User: What is the target?

Reply: It is a PTS EIIB type-2 domain-containing protein, or possibly one domain of it.

User: Here are the sequences.

Target: MLKIVTVCGAGVGSSMMMRLFTQQILDDAKIEATVDAADIGSVDPNSYDILITTSDFADTLRDSTAKIIRIDNMMDKAYLKEQVLAAIEA

Starting minibinder, 92 residues: SMYLLGRMLGLLWRLVVLEAQLEQAIRNRDHRGAVRTLEQILKTQRQLWGVLSRAQREEPERAEDHRRMKALVRNNYRKAQRMLAEYRRKAQ

The two are predicted to dock like this:
Amino acid sequence: MLKIVTVCGAGVGSSMMMRLFTQQILDDAKIEATVDAADIGSVDPNSYDILITTSDFADTLRDSTAKIIRIDNMMDKAYLKEQVLAAIEA
Amino acid sequence: SMYLLGRMLGLLWRLVVLEAQLEQAIRNRDHRGAVRTLEQILKTQRQLWGVLSRAQREEPERAEDHRRMKALVRNNYRKAQRMLAEYRRKAQ
Repeated sequence: MLKIVTVCGAGVGSSMMMRLFTQQILDDAKIEATVDAADIGSVDPNSYDILITTSDFADTLRDSTAKIIRIDNMMDKAYLKEQVLAAIEA
Repeated sequence: SMYLLGRMLGLLWRLVVLEAQLEQAIRNRDHRGAVRTLEQILKTQRQLWGVLSRAQREEPERAEDHRRMKALVRNNYRKAQRMLAEYRRKAQ
């Protein structure tokens, strides 16, 4: 099963919002995956297939084995959908 | 429901704003500001917990999603409580 995590700085607001939108995209596309949310200080990036984060944290996570999706506007749901679906297909 | 989704999004956005305010207060060594912001974060997280609990009851087909989101909120609530205690000491 595909494992996805949304990663933000401290707190839950951004990562949970990105998680909520990502889960909606997966449900609408009927794709089976788990989506977690985490902060940058506690995430184990090698436990996931796809990391969704901002440009600020993408370089920190670049050494992971996961695909990294860079999202700097979490309200751009169309862009998020395009990136999520492309990462799954690749 | 659309009402519960809207309430969830509003509370999450408020947390985004409050979390940025907390980071700025810490960066500026504004310990009393950090305390006030953490108090608002805890209040907002309690409201989010309530909305998630209602959504879990009303949308049983998504119960696993709501349960995972509540676990994240609980973990961060405990973290915010520890930070509040820390910054209250620093503000004395």

Where is the site?

Reply: It spans the target's A10–V12 loop, the helical stretch from G13 to D27, the strand from T34 to D39, and M74 in another loop. All structures and outcomes here, whether binding rises, falls or holds, are computational predictions rather than measurements. Each design mutates the template, meaning the best binder so far, and is compared with it.

User: What happens with D to A at position 65 together with R to F at position 68?

Reply: In binder helix 3, D65 rests against target Q23, and R68 lies near the like-charged target R19. The pair is strongly disfavored by the calculation. No reliable pose emerges, and neither mutation can be singled out.

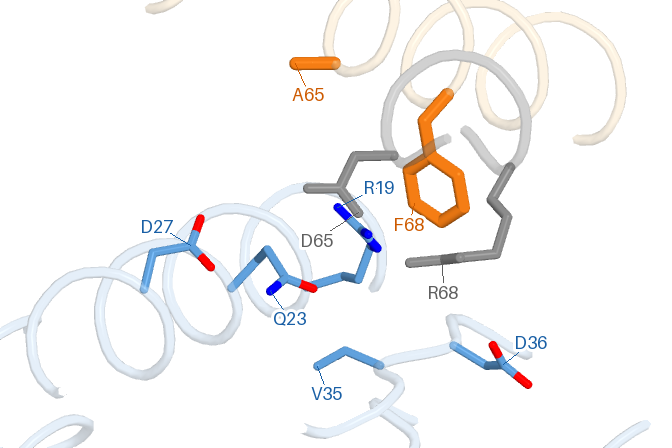
D to A at position 65 and R to F at position 68 near target R19, Q23 and D36, with old side chains gray, new ones orange and target residues blue. Throughout, dashed lines are the polar contacts of just the one model drawn; only those that persist from model to model count as bonds in the text.

User: And A to S at position 63?

Reply: A63, in helix 3, has no lasting contact with the target. Predicted binding is essentially unchanged, and the template stays. Serine makes no steady contact either, which probably explains the indifference.

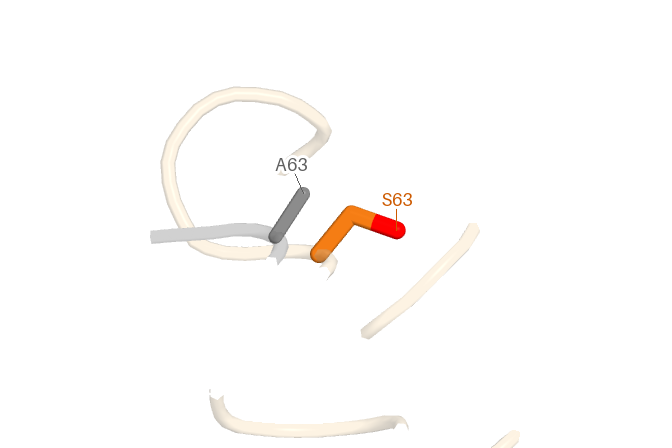
A to S at position 63, with no target residue close enough to draw.

User: What about M to S at position 69?

Reply: M69, in helix 3, packs against target M16. The design scores about level with the template and is not adopted. Serine hydrogen-bonds to target R19, and binder N76 gains contact with target G11, perhaps offsetting the lost packing.

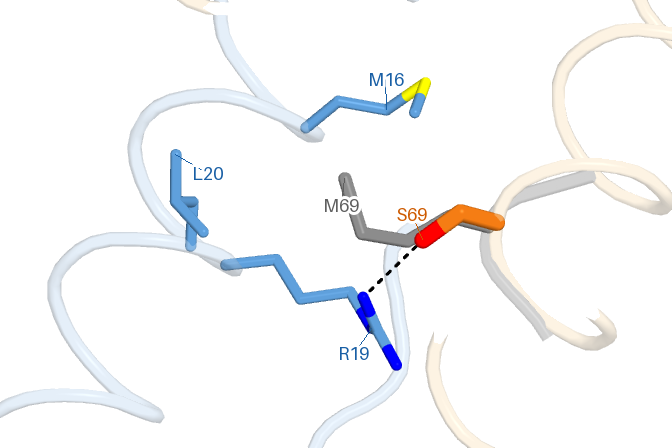
M to S at position 69, with target M16, R19 and L20.

User: How does E to L at position 19 fare?

Reply: E19, in helix 1, touches target G11 and hydrogen-bonds to the backbone of target V12 and G13. Predicted binding is much weaker, with no trustworthy pose. Leucine may be too nonpolar to sit against exposed backbone.

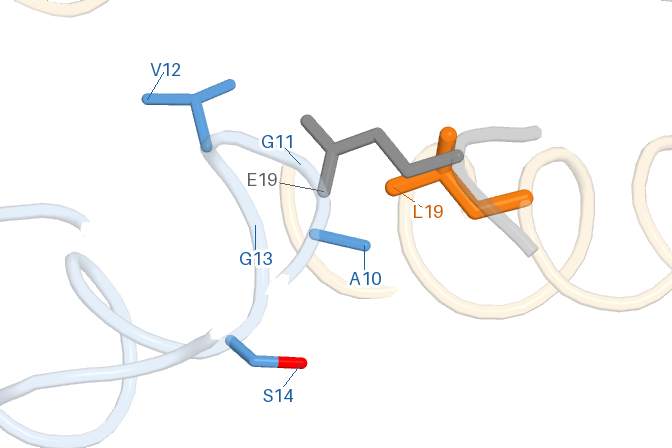
E to L at position 19, with target A10 through S14.

User: Next, R to F at position 62?

Reply: R62, in a binder loop, forms a salt bridge with target D27. The design underperforms in silico. Phenylalanine finds no stable partner, so the charge pair is probably lost with nothing in return.

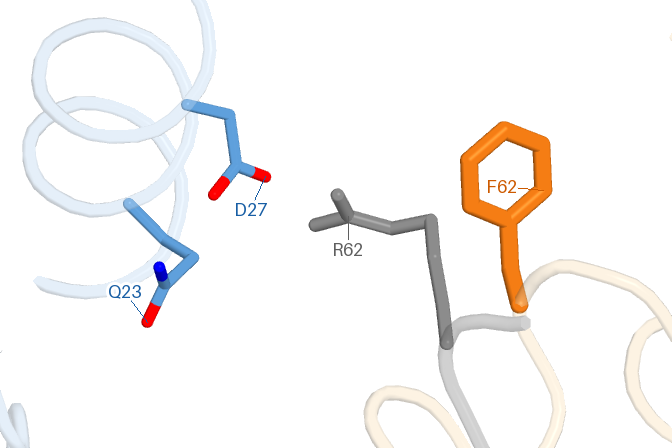
R to F at position 62, with target Q23 and D27.

User: What of E to R at position 39 with L to F at position 72?

Reply: Binder E39, in helix 2, has no steady target contact, while L72, in helix 3, touches target M16 and A37. Predicted affinity is much higher, and both mutations enter the template. R39 stays out of contact, but F72 reaches target V12, S15, M16, A37 and A38. Binder L15, L52 and N76 also gain contact with target V12, M16 and G11, respectively. The ring plausibly fills the space between loop, helix and strand, though this design alone cannot separate the mutations.

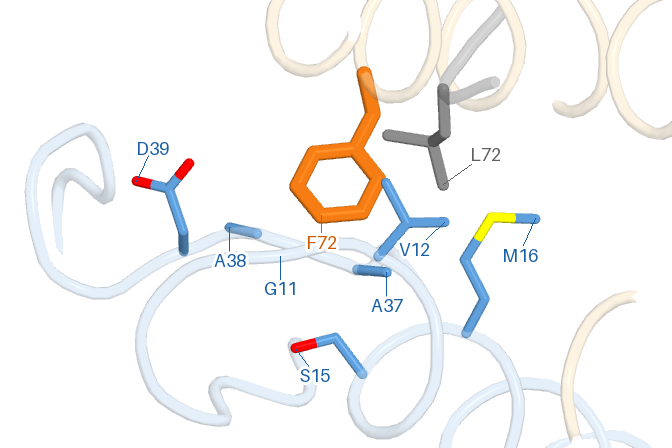
L to F at position 72, with target V12, S15, M16, A37 and A38.

User: And A to K at position 80?

Reply: A80, in helix 3, makes no persistent target contact. The mutation is favored by the calculation and joins the template. K80 hydrogen-bonds to the backbone of target A10, and binder N76 now does too. Securing this loop seems to outweigh lost packing on target G11, V12 and S15.

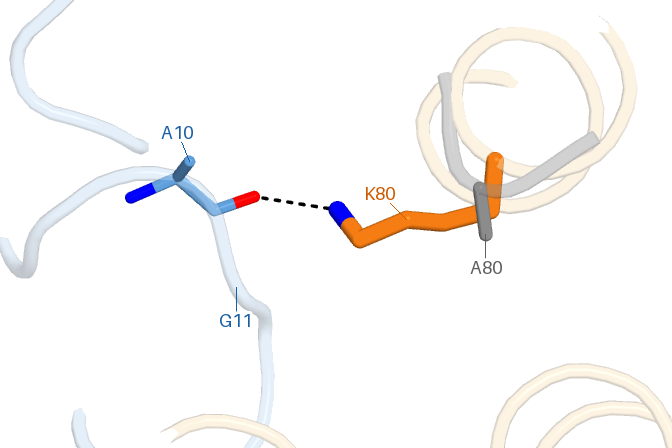
A to K at position 80, with target A10 and G11.

User: What does L to M at position 12 do?

Reply: L12, in helix 1, lies against target M16 and M17. The design scores below the template. Methionine keeps those partners, but binder M8 loses target L20. Leucine's compact, branched shape may seat the helix better.

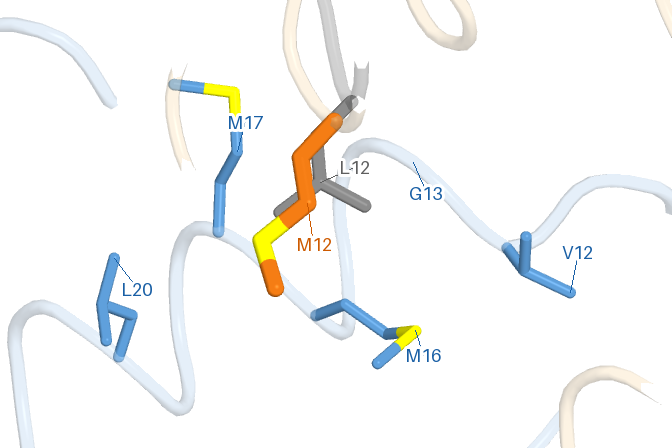
L to M at position 12, with target M16, M17 and L20.

User: And L to H at position 12?

Reply: This replaces the same leucine on target M16 and M17. Predicted binding is far weaker. The pose shifts: histidine leaves target M16, touches V12, M17 and M74, and hydrogen-bonds to S14, while binder W13 and V16 lose contacts. A polar ring probably suits the methionine patch poorly.

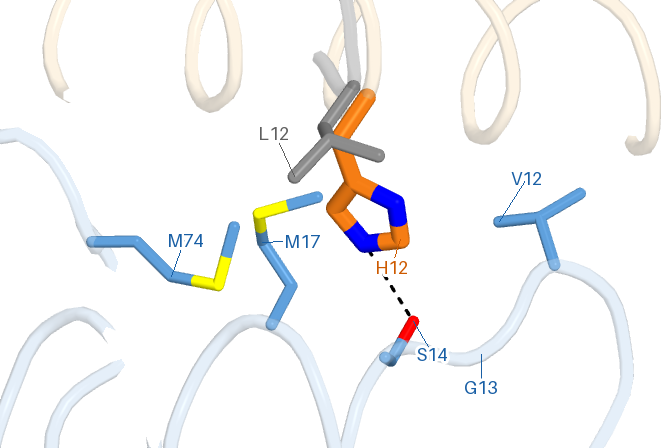
L to H at position 12, with the old binder laid onto the new pose, near target V12, S14, M17 and M74.

User: How about E to Q at position 19?

Reply: E19 still touches target G11 and bonds to the backbone of target V12 and G13. Predicted affinity is about the same, so the template keeps glutamate. Glutamine packs against target A10 and G11 without those bonds. Neither they nor the charge seem essential, provided a polar side chain of similar shape remains.

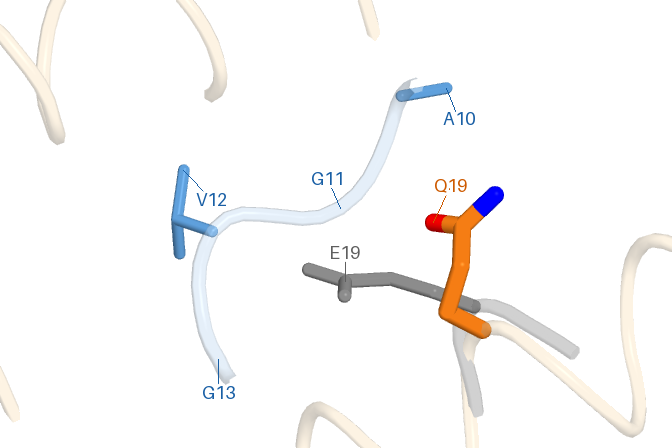
E to Q at position 19, with target A10 through G13.

User: What about L to I at position 9 plus E to R at position 19?

Reply: L9, in helix 1, contacts target L20 and F21, and E19 meets target G11 through G13. The calculation disfavors the pair. Isoleucine keeps only target L20, arginine merely grazes target A10, and binder K80 loses its hydrogen bond. Despite some new packing elsewhere, either mutation could be costly.

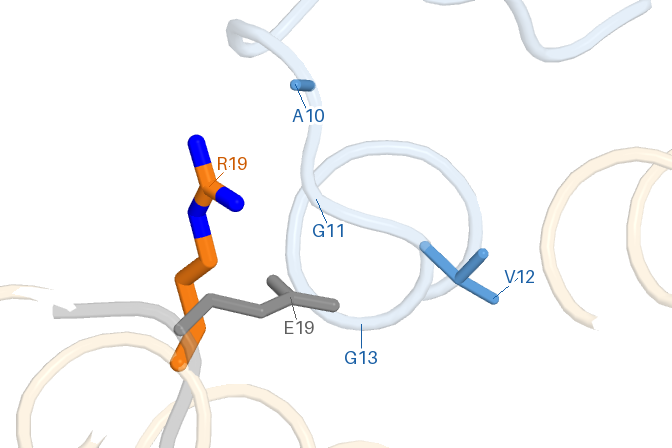
E to R at position 19, with target A10 through G13.

User: And W to M at position 13?

Reply: W13, in helix 1, covers target M17 and M74. The design performs comparably in silico, and the template stands. Methionine retains only target M17, binder R68 gains packing on target D36, and binder M8 loses target L20. The large ring appears dispensable.

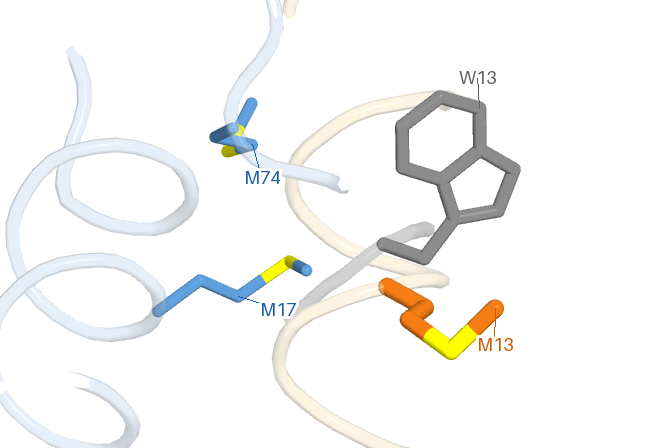
W to M at position 13, with target M17 and M74.

User: What comes of N to L at position 76?

Reply: N76, in helix 3, hydrogen-bonds to the backbone of target A10 and touches target V12. The design scores far below the template. Leucine packs against target A10, V12 and D39 but cannot donate that bond, probably placing a greasy group where polar atoms need a partner.

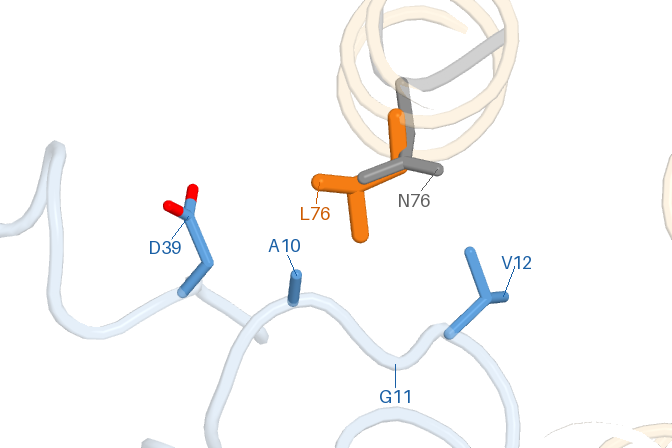
N to L at position 76, with target A10, V12 and D39.

User: And L to E at position 48?

Reply: L48, in helix 2, leans on target M16. Predicted affinity is lower. Glutamate still reaches that methionine, while binder M8 loses target L20. Putting a charge against a nonpolar side chain likely carries a penalty.

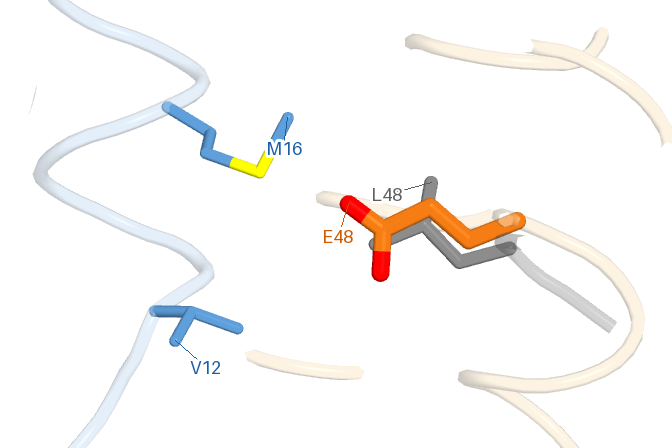
L to E at position 48, with target V12 and M16.

User: How do L to F at position 12 and F to K at position 72 fare together?

Reply: L12 touches target M16 and M17, and F72 touches target V12, M16, A37 and A38. The design underperforms by a wide margin in silico. F12 adds target L20. K72 keeps target M16 and A37, bonding to the latter's backbone, but loses target V12 and A38. Crowding at position 12 and a charge at position 72 are both plausible causes.

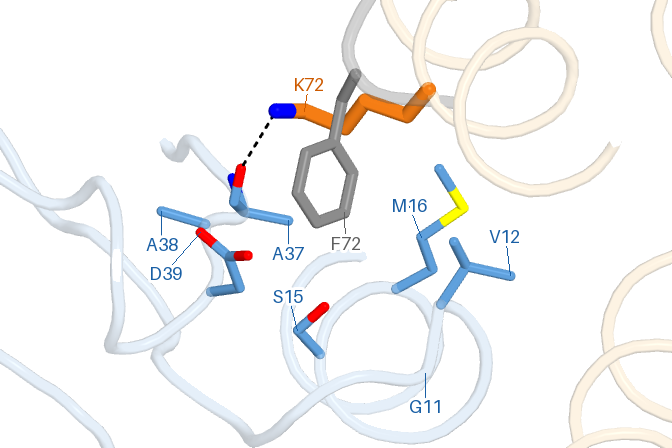
F to K at position 72, with target V12, M16, A37 and A38.

User: What about E to T at position 19 with R to H at position 68?

Reply: E19 bonds to the target loop's backbone, and in this template R68 forms a salt bridge with target D36. Predicted binding is weaker. Threonine touches only target G11. Histidine packs against target D36 and bonds to the backbone of target A37, while binder D65 pairs with target R19. Shorter reach at either position may be responsible.

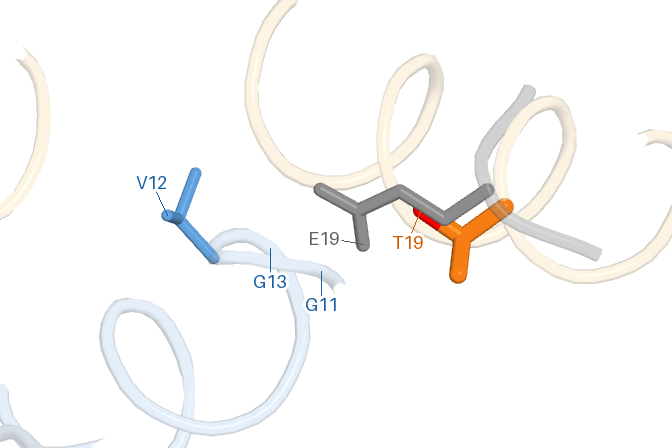
E to T at position 19, with target G11, V12 and G13.

User: And M to D at position 69 with N to R at position 76?

Reply: M69 now rests on target R19 and D36, while N76 engages target A10 and V12. This combination is disfavored by the calculation. D69 forms a salt bridge with target R19, and R76 adds one with target D39 while keeping the A10 bond. However, binder L48 and V73 leave target M16, and binder E19 loses its bond to target G13. The new charge pairs apparently fail to compensate.

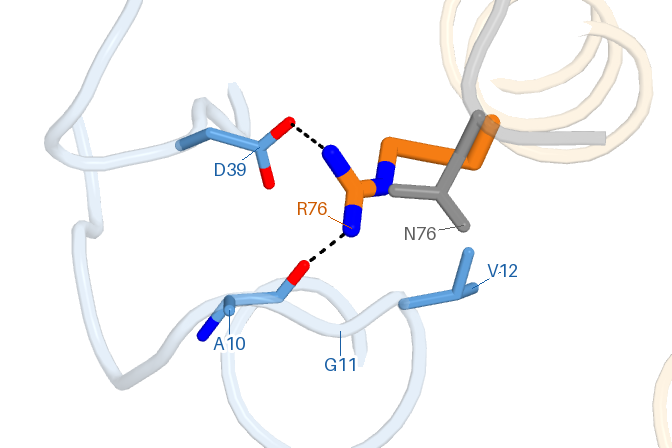
N to R at position 76, with target A10, V12 and D39.

User: What happens with F to L at position 72?

Reply: F72 spans target V12, M16, A37 and A38. Predicted affinity is much lower. Leucine reaches only target A37 and A38, and binder K79 loses its salt bridge with target D39. Because binder R39 remains, this reversal points to the ring as the main source of the earlier gain.

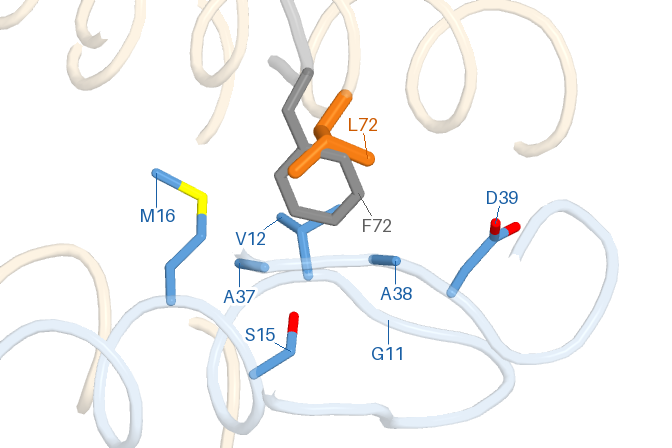
F to L at position 72, with target V12, M16, A37 and A38.

User: And Q to K at position 45?

Reply: Q45, in helix 2, only brushes target V12. The design scores below the template. Lysine's contact is equally faint, but binder E19 loses its bonds to target V12 and G13. Lysine might draw the glutamate away, though glutamine at position 19 manages without those bonds, so the contacts do not fully explain the result.

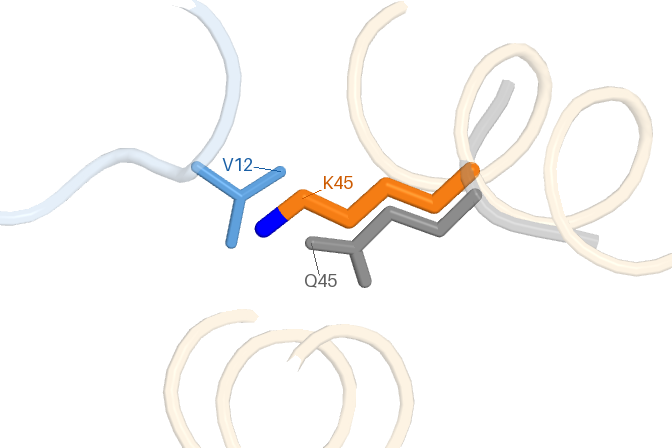
Q to K at position 45, with target V12.

User: Which design is best overall?

Reply: The one carrying E to R at position 39, L to F at position 72 and A to K at position 80. It far outperforms the start in silico, with a confidently modelled interface.

Final binder: SMYLLGRMLGLLWRLVVLEAQLEQAIRNRDHRGAVRTLRQILKTQRQLWGVLSRAQREEPERAEDHRRMKAFVRNNYRKKQRMLAEYRRKAQ

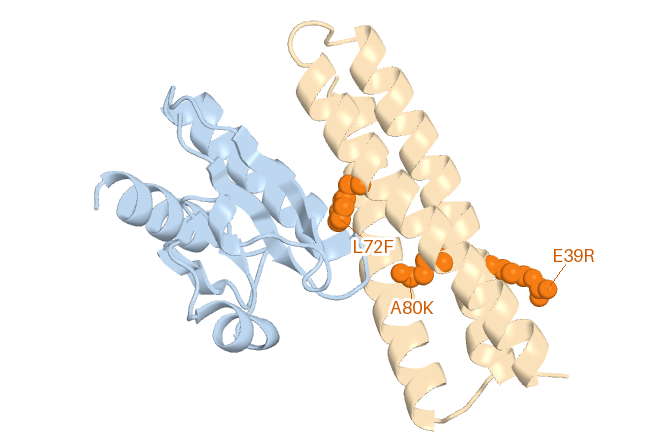
The final complex, with the target pale blue, the binder pale orange and side chains that differ from the start as orange spheres.

User: So what does this target want from a binder?

Reply: The predictions favor nonpolar packing around target M16 and M17, edged by polar contacts. Binder position 72 does best with phenylalanine, linking target V12, M16 and the strand, and positions 12 and 48 with leucine. At the target's A10–G13 loop, the calculations prefer glutamate or glutamine at binder position 19, asparagine at 76 and lysine at 80. They also favor binder R62 opposite target D27. Binder positions 13, 63 and 69 tolerate methionine, serine and serine, respectively.

The predictions argue against leucine at binder positions 19, 72 and 76, histidine or methionine at 12, glutamate at 48 and lysine at 45. They also caution against trading packing on target M16 for extra salt bridges.